Researcher: The target is a rhodanese-like domain-containing protein from Flavobacteriaceae: MTIASGSIWHSFLEQDANPEVLYVKSENEPEGTTRFGALSIPLHNTKSFKRTIENLDKQKHYYVYSKSGKSGAIACQNMEDAGFVETINLNGGIANF

The starting antibody Fv, numbered sequentially along each chain, is: VH: QVQLVQSGAEVKKPGSSVKVSCKASGGSISSYTISWVRQAPGQGLEWMGWILRNKGMLNYAQKFQGRVIITADESSNTAYMELNSLKSEDTAVYYCAKNPKASNAKTPSQLTIDFGIWGQGTMVTVSS VL: DIVLTQTPLSLPVSLGDQASISCRSSQSLVNILGENKLHWYLQKPGQSPKLLIYKASNRASGVPDRFSGSGSGTDFTLKISRVEAEDLGVYFCSQSLSLSRITFGAGTKLELK

The predicted pose of the binder on its target:
């Protein structure tokens, strides 16, 4: 999976012609104030997560963030396994943004 | 012209780790994508990952995720690849390579990973 | 993974022959900018690979004009107009459409008859 620093992740997102943003949350995270127009997606239910990503356009560029970057990394790997062309995980998550 | 010079051949036991260095001369590595590619004896090429130091970007191939660590040290102008938990099937020549031009990409689509300049290769033998 | 299928796997030639090597991708390699993210390499015996063609049709610096690349989408061809002894070796295609899933073809060995 591609990992990028916060400034590069954000700069790439702003200039990308074909982006989507995913906020990947764990079960224990507080209510989602999302940023960047993100679609919020829970990782804790593997079947629900897989069904959700099956319905996404796999040709878009997915800018993925999570609280610390750990859930985002797992999500990016699962999406790559499912044939997504490009996923970019925010290094260190939104906590260090 | 940038040249890439790699560390010497290594013989390792299963379960150990190896760290291969890739020193650039003639220019900085920090603005280039530095990739690692391996070739088992008599086999094809297998991409392992890349780093773009100035953009804080890093990528590992899924097969090596959790076993490979790719770093770059700007002060020594040297990239490193560390492969942990070695197995006999990790016996290969390990190459570093860089793209021919410094990256000015502003989006993922503008970033091209082509291997324009290659190091001489480092033979890593994992004996059982 | 994006699978690259090269044909033929072995290509016997005489010096001065034309040679043509195919690389077929399991999916389109065209990105949103209209670029084909397909590259060609030559590995001579005992040497590191060398870049010949990038983005389907662009010759790398120092590559003779007898080498040309063509194709788009899923079907790509490397042509050598007059094979020289220094052209012998294994040719690989590679794709970089996905930055996380860079893959290589199995190679085509160009060898003397």
């Amino acid at each position: 999976m591609t990992i990028a620093s916060g400034s590069i992740w954000h700069s790439f997102l702003e200039q990308d012609a074909n982006p989507e943003v995913l906020y990947v949350k764990s079960e224990n995270e507080p209510e989602g104030t999302t940023r960047f127009g993100a679609l919020s997606i829970p990782l804790h239910n593997t079947k629900s997560f897989k069904r959700t990503i099956e319905n996404l356009d796999k040709q878009k560029h997915y800018y993925v963030y999570s609280k610390s970057g750990k859930s985002g990394a797992i999500a990016c790997q699962n999406m790559e396994d499912a044939g997504f062309v490009e996923t970019i995980n925010l290094n260190g998550g939104i906590a260090n943004f | 012209q940038v040249q890439l010079v790699q560390s010497g051949a290594e013989v390792k036991k299963p379960g150990s780790s190896v760290k291969v260095s890739c020193k650039a001369s003639g220019g900085s590595i920090s603005s280039y994508t530095i990739s690692w590619v391996r070739q088992a004896p008599g086999q094809g090429l297998e991409w392992m990952g890349w780093i773009l130091r100035n953009k804080g970007m890093l990528n590992y191939a899924q097969k090596f995720q959790g076993r490979v660590i790719i770093t770059a040290d700007e002060s020594s102008n040297t990239a490193y690849m560390e492969l942990n938990s070695l197995k006999s099937e990790d016996t290969a020549v390990y190459y570093c390579a860089k793209n021919p031009k410094a990256s000015n990409a502003k989006t993922p689509s503008q970033l091209t990973i082509d291997f324009g300049i290659w190091g001489q290769g480092t033979m890593v033998t994992v004996s059982s | 993974d994006i699978v690259l299928t090269q044909t033929p796997l072995s290509l016997p030639v005489s010096l001065g022959d034309q040679a043509s090597i195919s690389c077929r991708s399991s999916q389109s390699l065209v990105n949103i900018l209209g670029e084909n993210k397909l590259h060609w390499y030559l590995q001579k015996p005992g040497q590191s690979p060398k870049l010949l063609i990038y983005k389907a049709s662009n010759r790398a610096s120092g590559v003779p004009d007898r080498f040309s690349g063509s194709g788009s989408g899923t079907d790509f061809t490397l042509k050598i107009s007059r094979v020289e002894a220094e052209d012998l070796g294994v040719y690989f295609c590679s794709q970089s459409l996905s930055l996380s899933r860079i893959t290589f073809g199995a190679g085509t060995k160009l060898e003397l008859k």

Modeller: All structures and effects on binding here are model predictions, untested by any assay.

Researcher: The first step is light-chain L99→F in CDR-L3. The leucine rests against target E86 and hydrogen-bonds to it through its own backbone. What happens?

Modeller: The substitution is predicted to be neutral, so the start remains the incumbent. Phenylalanine keeps those contacts and reaches target T2 and I88, but contacts lapse elsewhere, perhaps cancelling any gain.

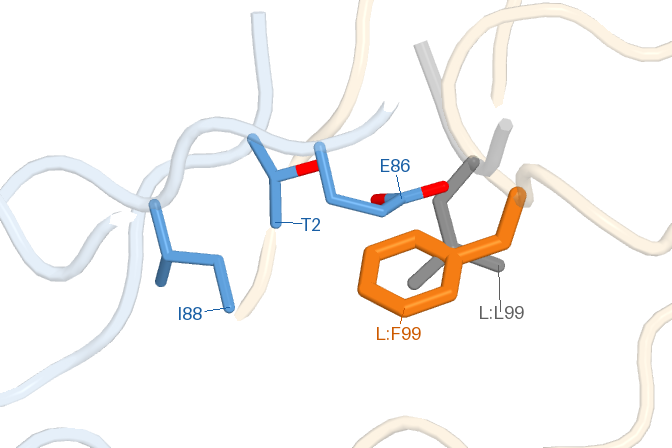
Light-chain L99→F beside target T2, E86 and I88, with the old side chain gray, the new one orange and target residues blue. Here and below, any dashes link polar atoms that lie close in one sampled model; the description keeps to bonds found in a majority of the models.

Researcher: What about heavy-chain N59→Y in CDR-H2? The asparagine lies against target M1 and T2, hydrogen-bonding to T2.

Modeller: It ranks worse and is dropped. No reliable pose emerges; the ring may be too bulky beside the target's N-terminus.

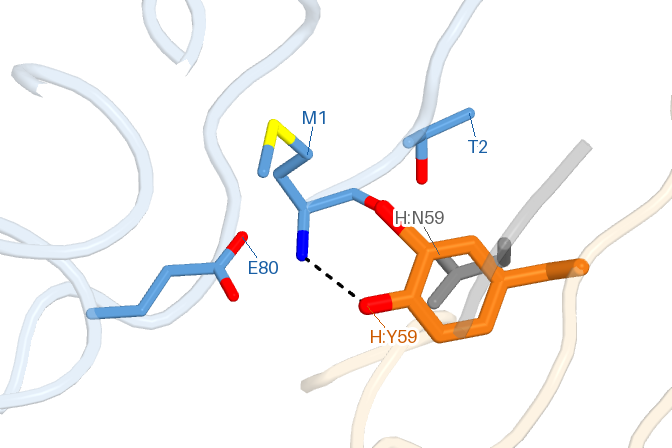
Heavy-chain N59→Y with target M1, T2 and E80.

Researcher: Next door is heavy-chain L58→W. The leucine's only steady contact is backbone hydrogen bonding with target I3.

Modeller: Predicted affinity increases, making this the incumbent. Tryptophan preserves the backbone pairing and lies against target I3 and N91. Its broad ring probably buries surface that leucine leaves uncovered.

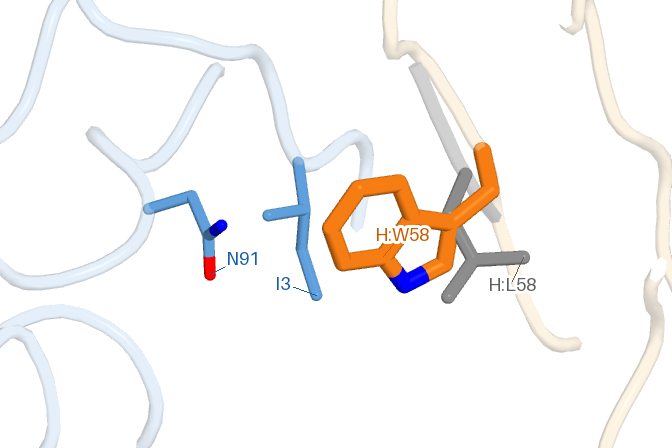
Heavy-chain L58→W with target I3 and N91.

Researcher: And heavy-chain N59→M, replacing the asparagine that bonds to target T2?

Modeller: By the model, it is far less likely to bind, and it is discarded. Its pose is uncertain, but a long nonpolar side chain may fit this polar spot poorly.

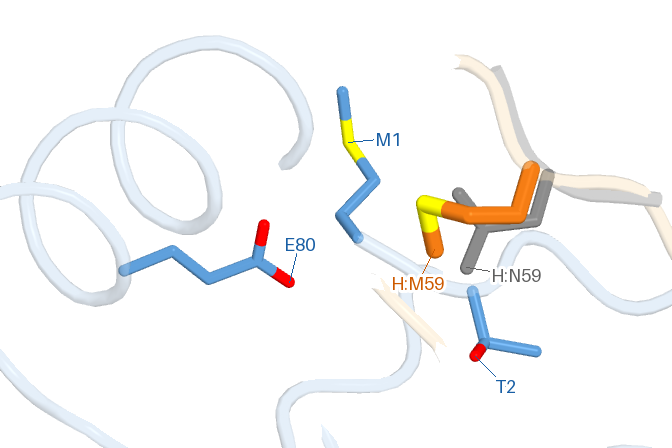
Heavy-chain N59→M with target M1, T2 and E80.

Researcher: Heavy-chain W50, in CDR-H2, leans on target T2. How does W50→L fare?

Modeller: It is predicted to weaken binding, so tryptophan stays. Leucine makes no lasting target contact, and light-chain S100 loses its hydrogen bond to the target T2 backbone. The large ring may help seat that strand.

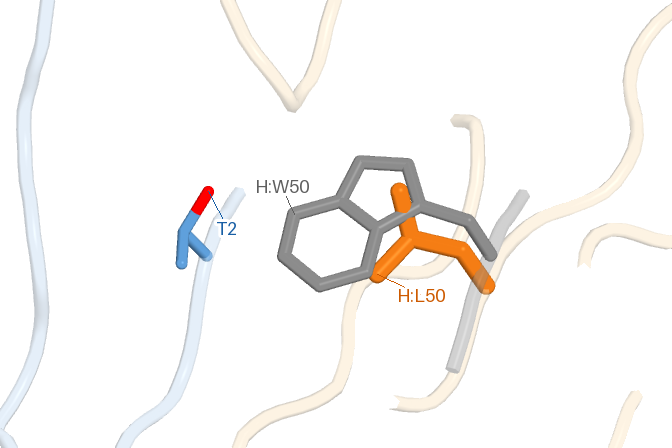
Heavy-chain W50→L with target T2.

Researcher: In CDR-H3, heavy-chain P108 nestles against target F12, Y63, E86 and I88. What does P108→K do?

Modeller: It ranks far worse and is rejected. The model cannot place the antibody with confidence. Despite the acidic target E86, this patch is largely hydrophobic, so burying a charge is probably costly.

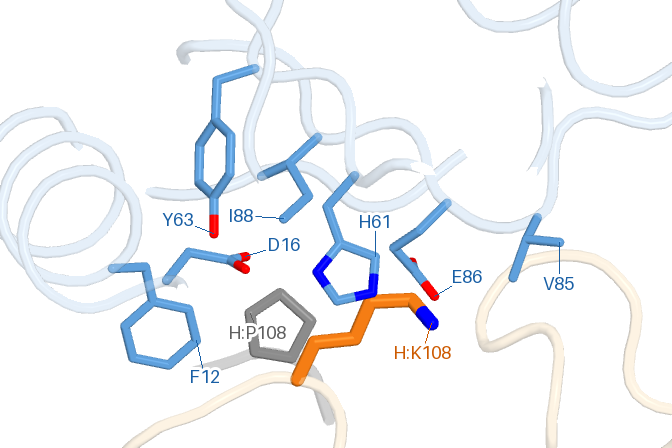
Heavy-chain P108→K, laid onto the earlier design's pose, with target F12, D16, H61, Y63, V85, E86 and I88.

Researcher: And heavy-chain P108→I, replacing the proline on that same patch?

Modeller: Predicted affinity increases sharply, and this becomes the incumbent. Isoleucine touches target F12, E86 and I88, though no longer Y63. A branched hydrocarbon may fill the patch better, but the contacts alone don't explain so large a gain.

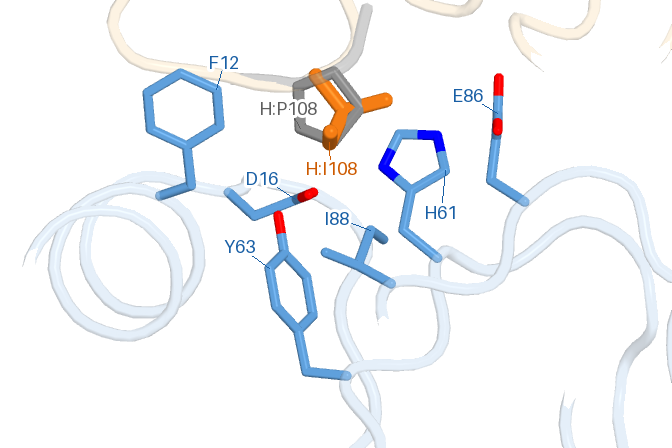
Heavy-chain P108→I with target F12, D16, H61, Y63, E86 and I88.

Researcher: Now heavy-chain G56→H + N59→M, both in CDR-H2. The glycine pairs backbones with target S5, while the asparagine bonds to target T2 and the M1 backbone.

Modeller: The pair is predicted to be strongly deleterious and is dropped. There is no trustworthy pose. The methionine substitution ranks far worse alone, so it could suffice, leaving histidine's effect unknown.

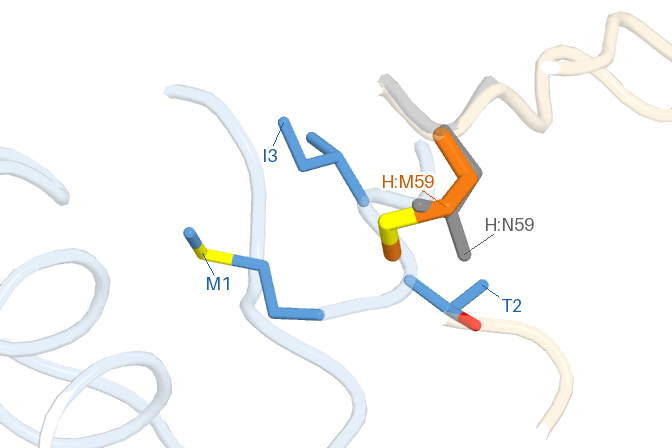
Heavy-chain N59→M with target M1, T2 and I3.

Researcher: What if heavy-chain N59→G removes the side chain that meets target M1 and T2?

Modeller: It ranks about the same, and the incumbent stands. Glycine only grazes those residues, while heavy-chain Y60 pairs backbones with target M1. The asparagine's hydrogen bonds seem replaceable, so crowding better explains the tyrosine and methionine results.

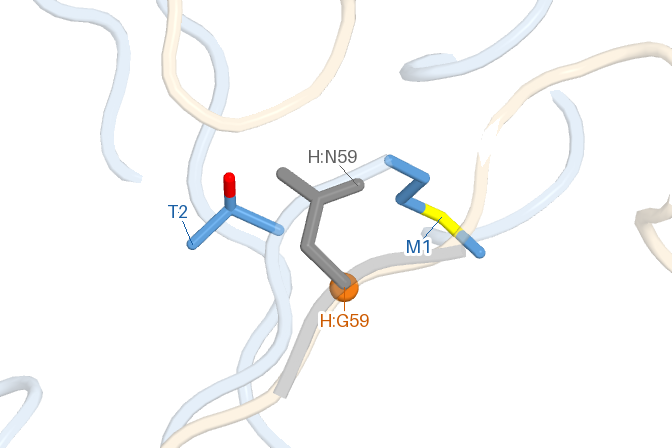
Heavy-chain N59→G with target M1 and T2.

Researcher: Next comes heavy-chain L111→R + light-chain S98→A. The CDR-H3 leucine brushes target F12, and the CDR-L3 serine hydrogen-bonds to the target V85 backbone.

Modeller: Together they are predicted to weaken binding greatly, and neither is kept. Arginine still only skims target F12, and alanine lacks the hydroxyl to bond with V85. The lost bond, a charge near hydrophobic surface, or both could be responsible.

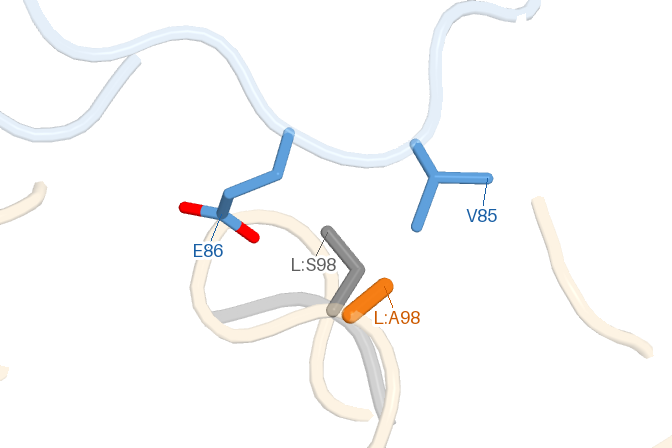
Light-chain S98→A with target V85 and E86.

Researcher: Heavy-chain M57, in CDR-H2, covers target A4, I8 and F12. How about M57→I?

Modeller: Predicted affinity is essentially unchanged, so methionine stays. Isoleucine retains target A4 and F12 and trades I8 for T2. Either hydrophobic shape seems to suit this surface.

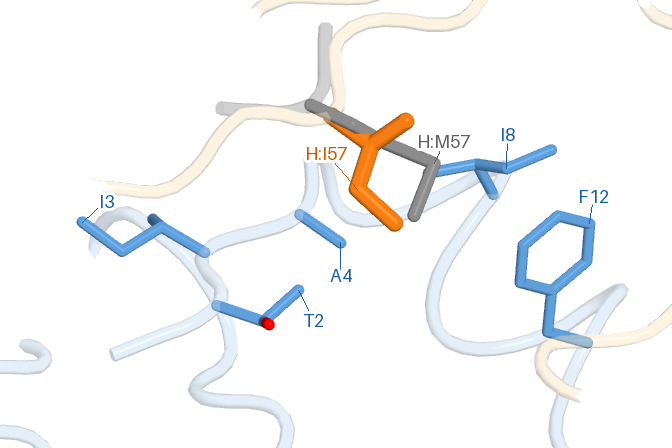
Heavy-chain M57→I with target T2, I3, A4, I8 and F12.

Researcher: Consider heavy-chain G56→T + light-chain L97→Y. The glycine pairs with the target S5 backbone, and the CDR-L3 leucine hardly reaches target E86.

Modeller: This ranks better, and both substitutions enter the incumbent. Threonine keeps the pairing and touches target I8, as heavy-chain K55 lets go of S5 and I8. Tyrosine hydrogen-bonds to target Q59 and rests on V85. Either set of new contacts could supply the gain.

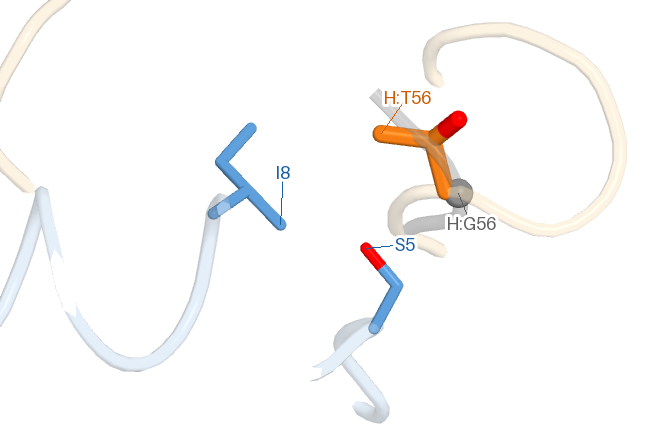
Heavy-chain G56→T with target S5 and I8.

Researcher: What of heavy-chain N59→H, given the asparagine's bonds to target M1 and T2?

Modeller: The model finds it less likely to bind, so asparagine remains. Histidine bonds to both residues, but heavy-chain I108 loses contact with target I88. Again a larger side chain may crowd the site, even while making hydrogen bonds.

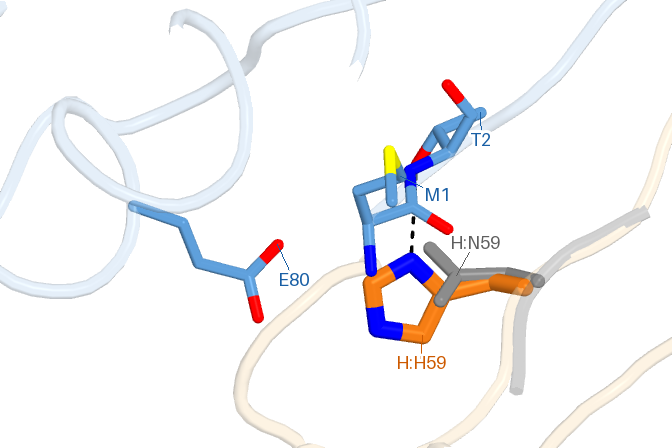
Heavy-chain N59→H with target M1, T2 and E80.

Researcher: Then heavy-chain S28→I + W58→L. The CDR-H1 serine has no regular target contact, while the tryptophan lies on target I3 and N91.

Modeller: Predicted affinity decreases steeply, and the incumbent holds. Isoleucine makes no lasting contact either, and leucine keeps only the backbone pairing with target I3. Losing the ring is the likely cause, given its earlier benefit alone, though the isoleucine may contribute.

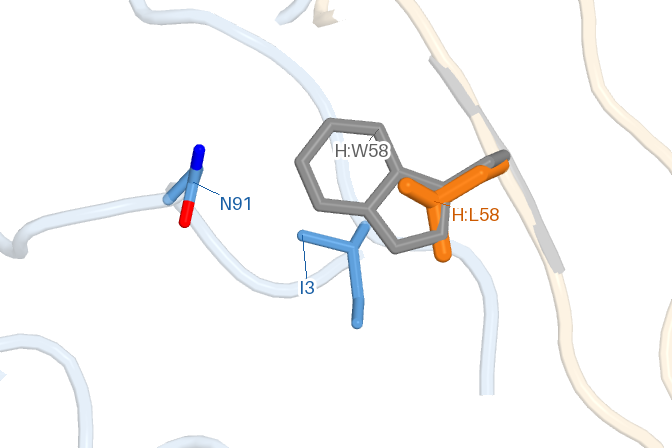
Heavy-chain W58→L with target I3 and N91.

Researcher: Light-chain Y97→G removes the ring that meets target Q59 and V85. Does it matter?

Modeller: It is predicted to be neutral, leaving tyrosine in the incumbent. Glycine loses both contacts and merely brushes target E86. They appear dispensable, which hints that heavy-chain T56 drives the earlier joint gain, although that substitution never appears alone.

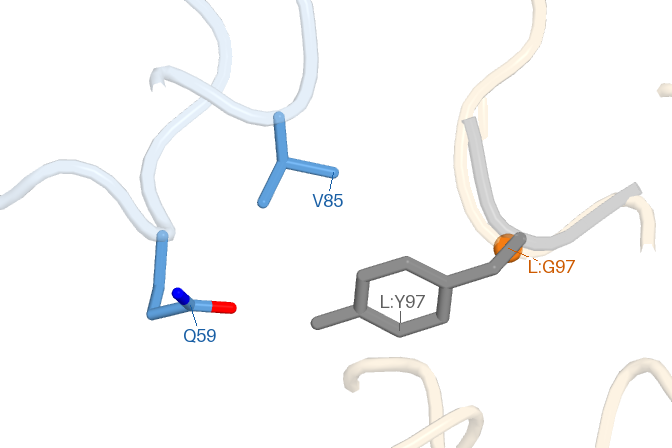
Light-chain Y97→G with target Q59 and V85.

Researcher: How about heavy-chain T107→I + light-chain L99→I? The CDR-H3 threonine touches target Q15, and the leucine rests on target E86.

Modeller: The combination ranks far worse and is set aside. Heavy-chain I107 still meets target Q15, while light-chain I99 keeps its backbone bond to target E86 but stops packing there. That loss, or removing a hydroxyl beside the polar glutamine, may be costly.

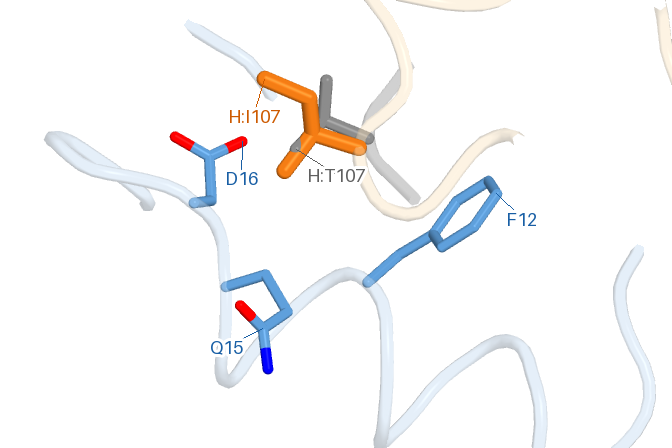
Heavy-chain T107→I with target F12, Q15 and D16.

Researcher: And heavy-chain W58→Y + T107→L? The tryptophan covers target I3 and N91, and the threonine meets target Q15.

Modeller: These are predicted to be strongly deleterious, so neither is adopted. Tyrosine keeps target I3 but misses N91. Leucine touches target Q15 and D16, putting hydrocarbon against polar groups, and heavy-chain I108 slips off target E86. Either substitution could account for the drop.

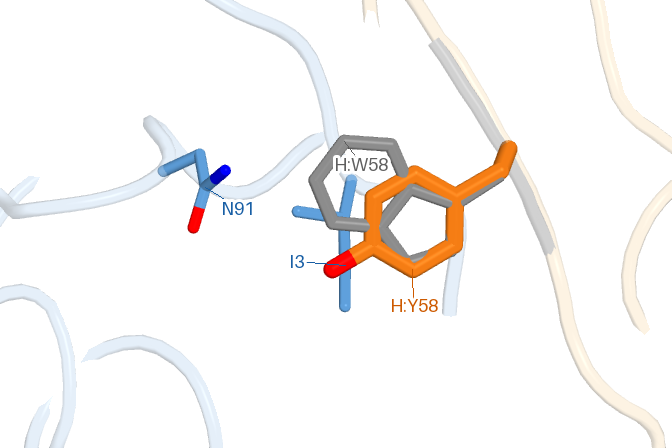
Heavy-chain W58→Y with target I3 and N91.

Researcher: Which design is best overall?

Modeller: The one carrying heavy-chain G56→T + L58→W + P108→I and light-chain L97→Y. It ranks far better than the start, with a confidently predicted interface: VH: QVQLVQSGAEVKKPGSSVKVSCKASGGSISSYTISWVRQAPGQGLEWMGWILRNKTMWNYAQKFQGRVIITADESSNTAYMELNSLKSEDTAVYYCAKNPKASNAKTISQLTIDFGIWGQGTMVTVSS VL: DIVLTQTPLSLPVSLGDQASISCRSSQSLVNILGENKLHWYLQKPGQSPKLLIYKASNRASGVPDRFSGSGSGTDFTLKISRVEAEDLGVYFCSQSYSLSRITFGAGTKLELK

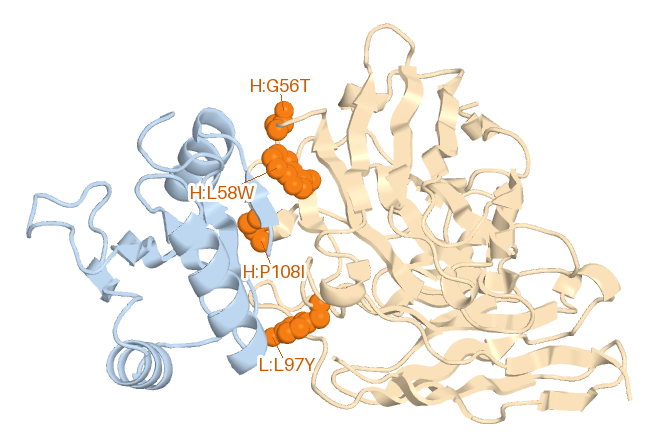
The whole final complex, with the target pale blue, the binder pale orange and side chains that differ from the start as orange spheres.

Researcher: What does this target want from a binder?

Modeller: The predictions favor backbone pairing with target I3 and S5 through heavy-chain positions 58 and 56, backed by nonpolar packing. That means tryptophan at heavy-chain 58 over target I3 and N91, tryptophan at 50 against T2, methionine or isoleucine at 57, and probably threonine at 56. They also favor isoleucine at heavy-chain 108 on the target patch around F12 and I88.

Along target V85 and E86, light-chain 99 accepts leucine or phenylalanine, and tyrosine at 97 appears optional. Keeping light-chain S98 and heavy-chain T107 and L111 looks prudent, though that evidence comes only from paired substitutions.

The predictions argue against lysine at heavy-chain 108, shrinking either tryptophan to leucine, and bulk at heavy-chain 59, where asparagine or glycine best suits the target's N-terminus.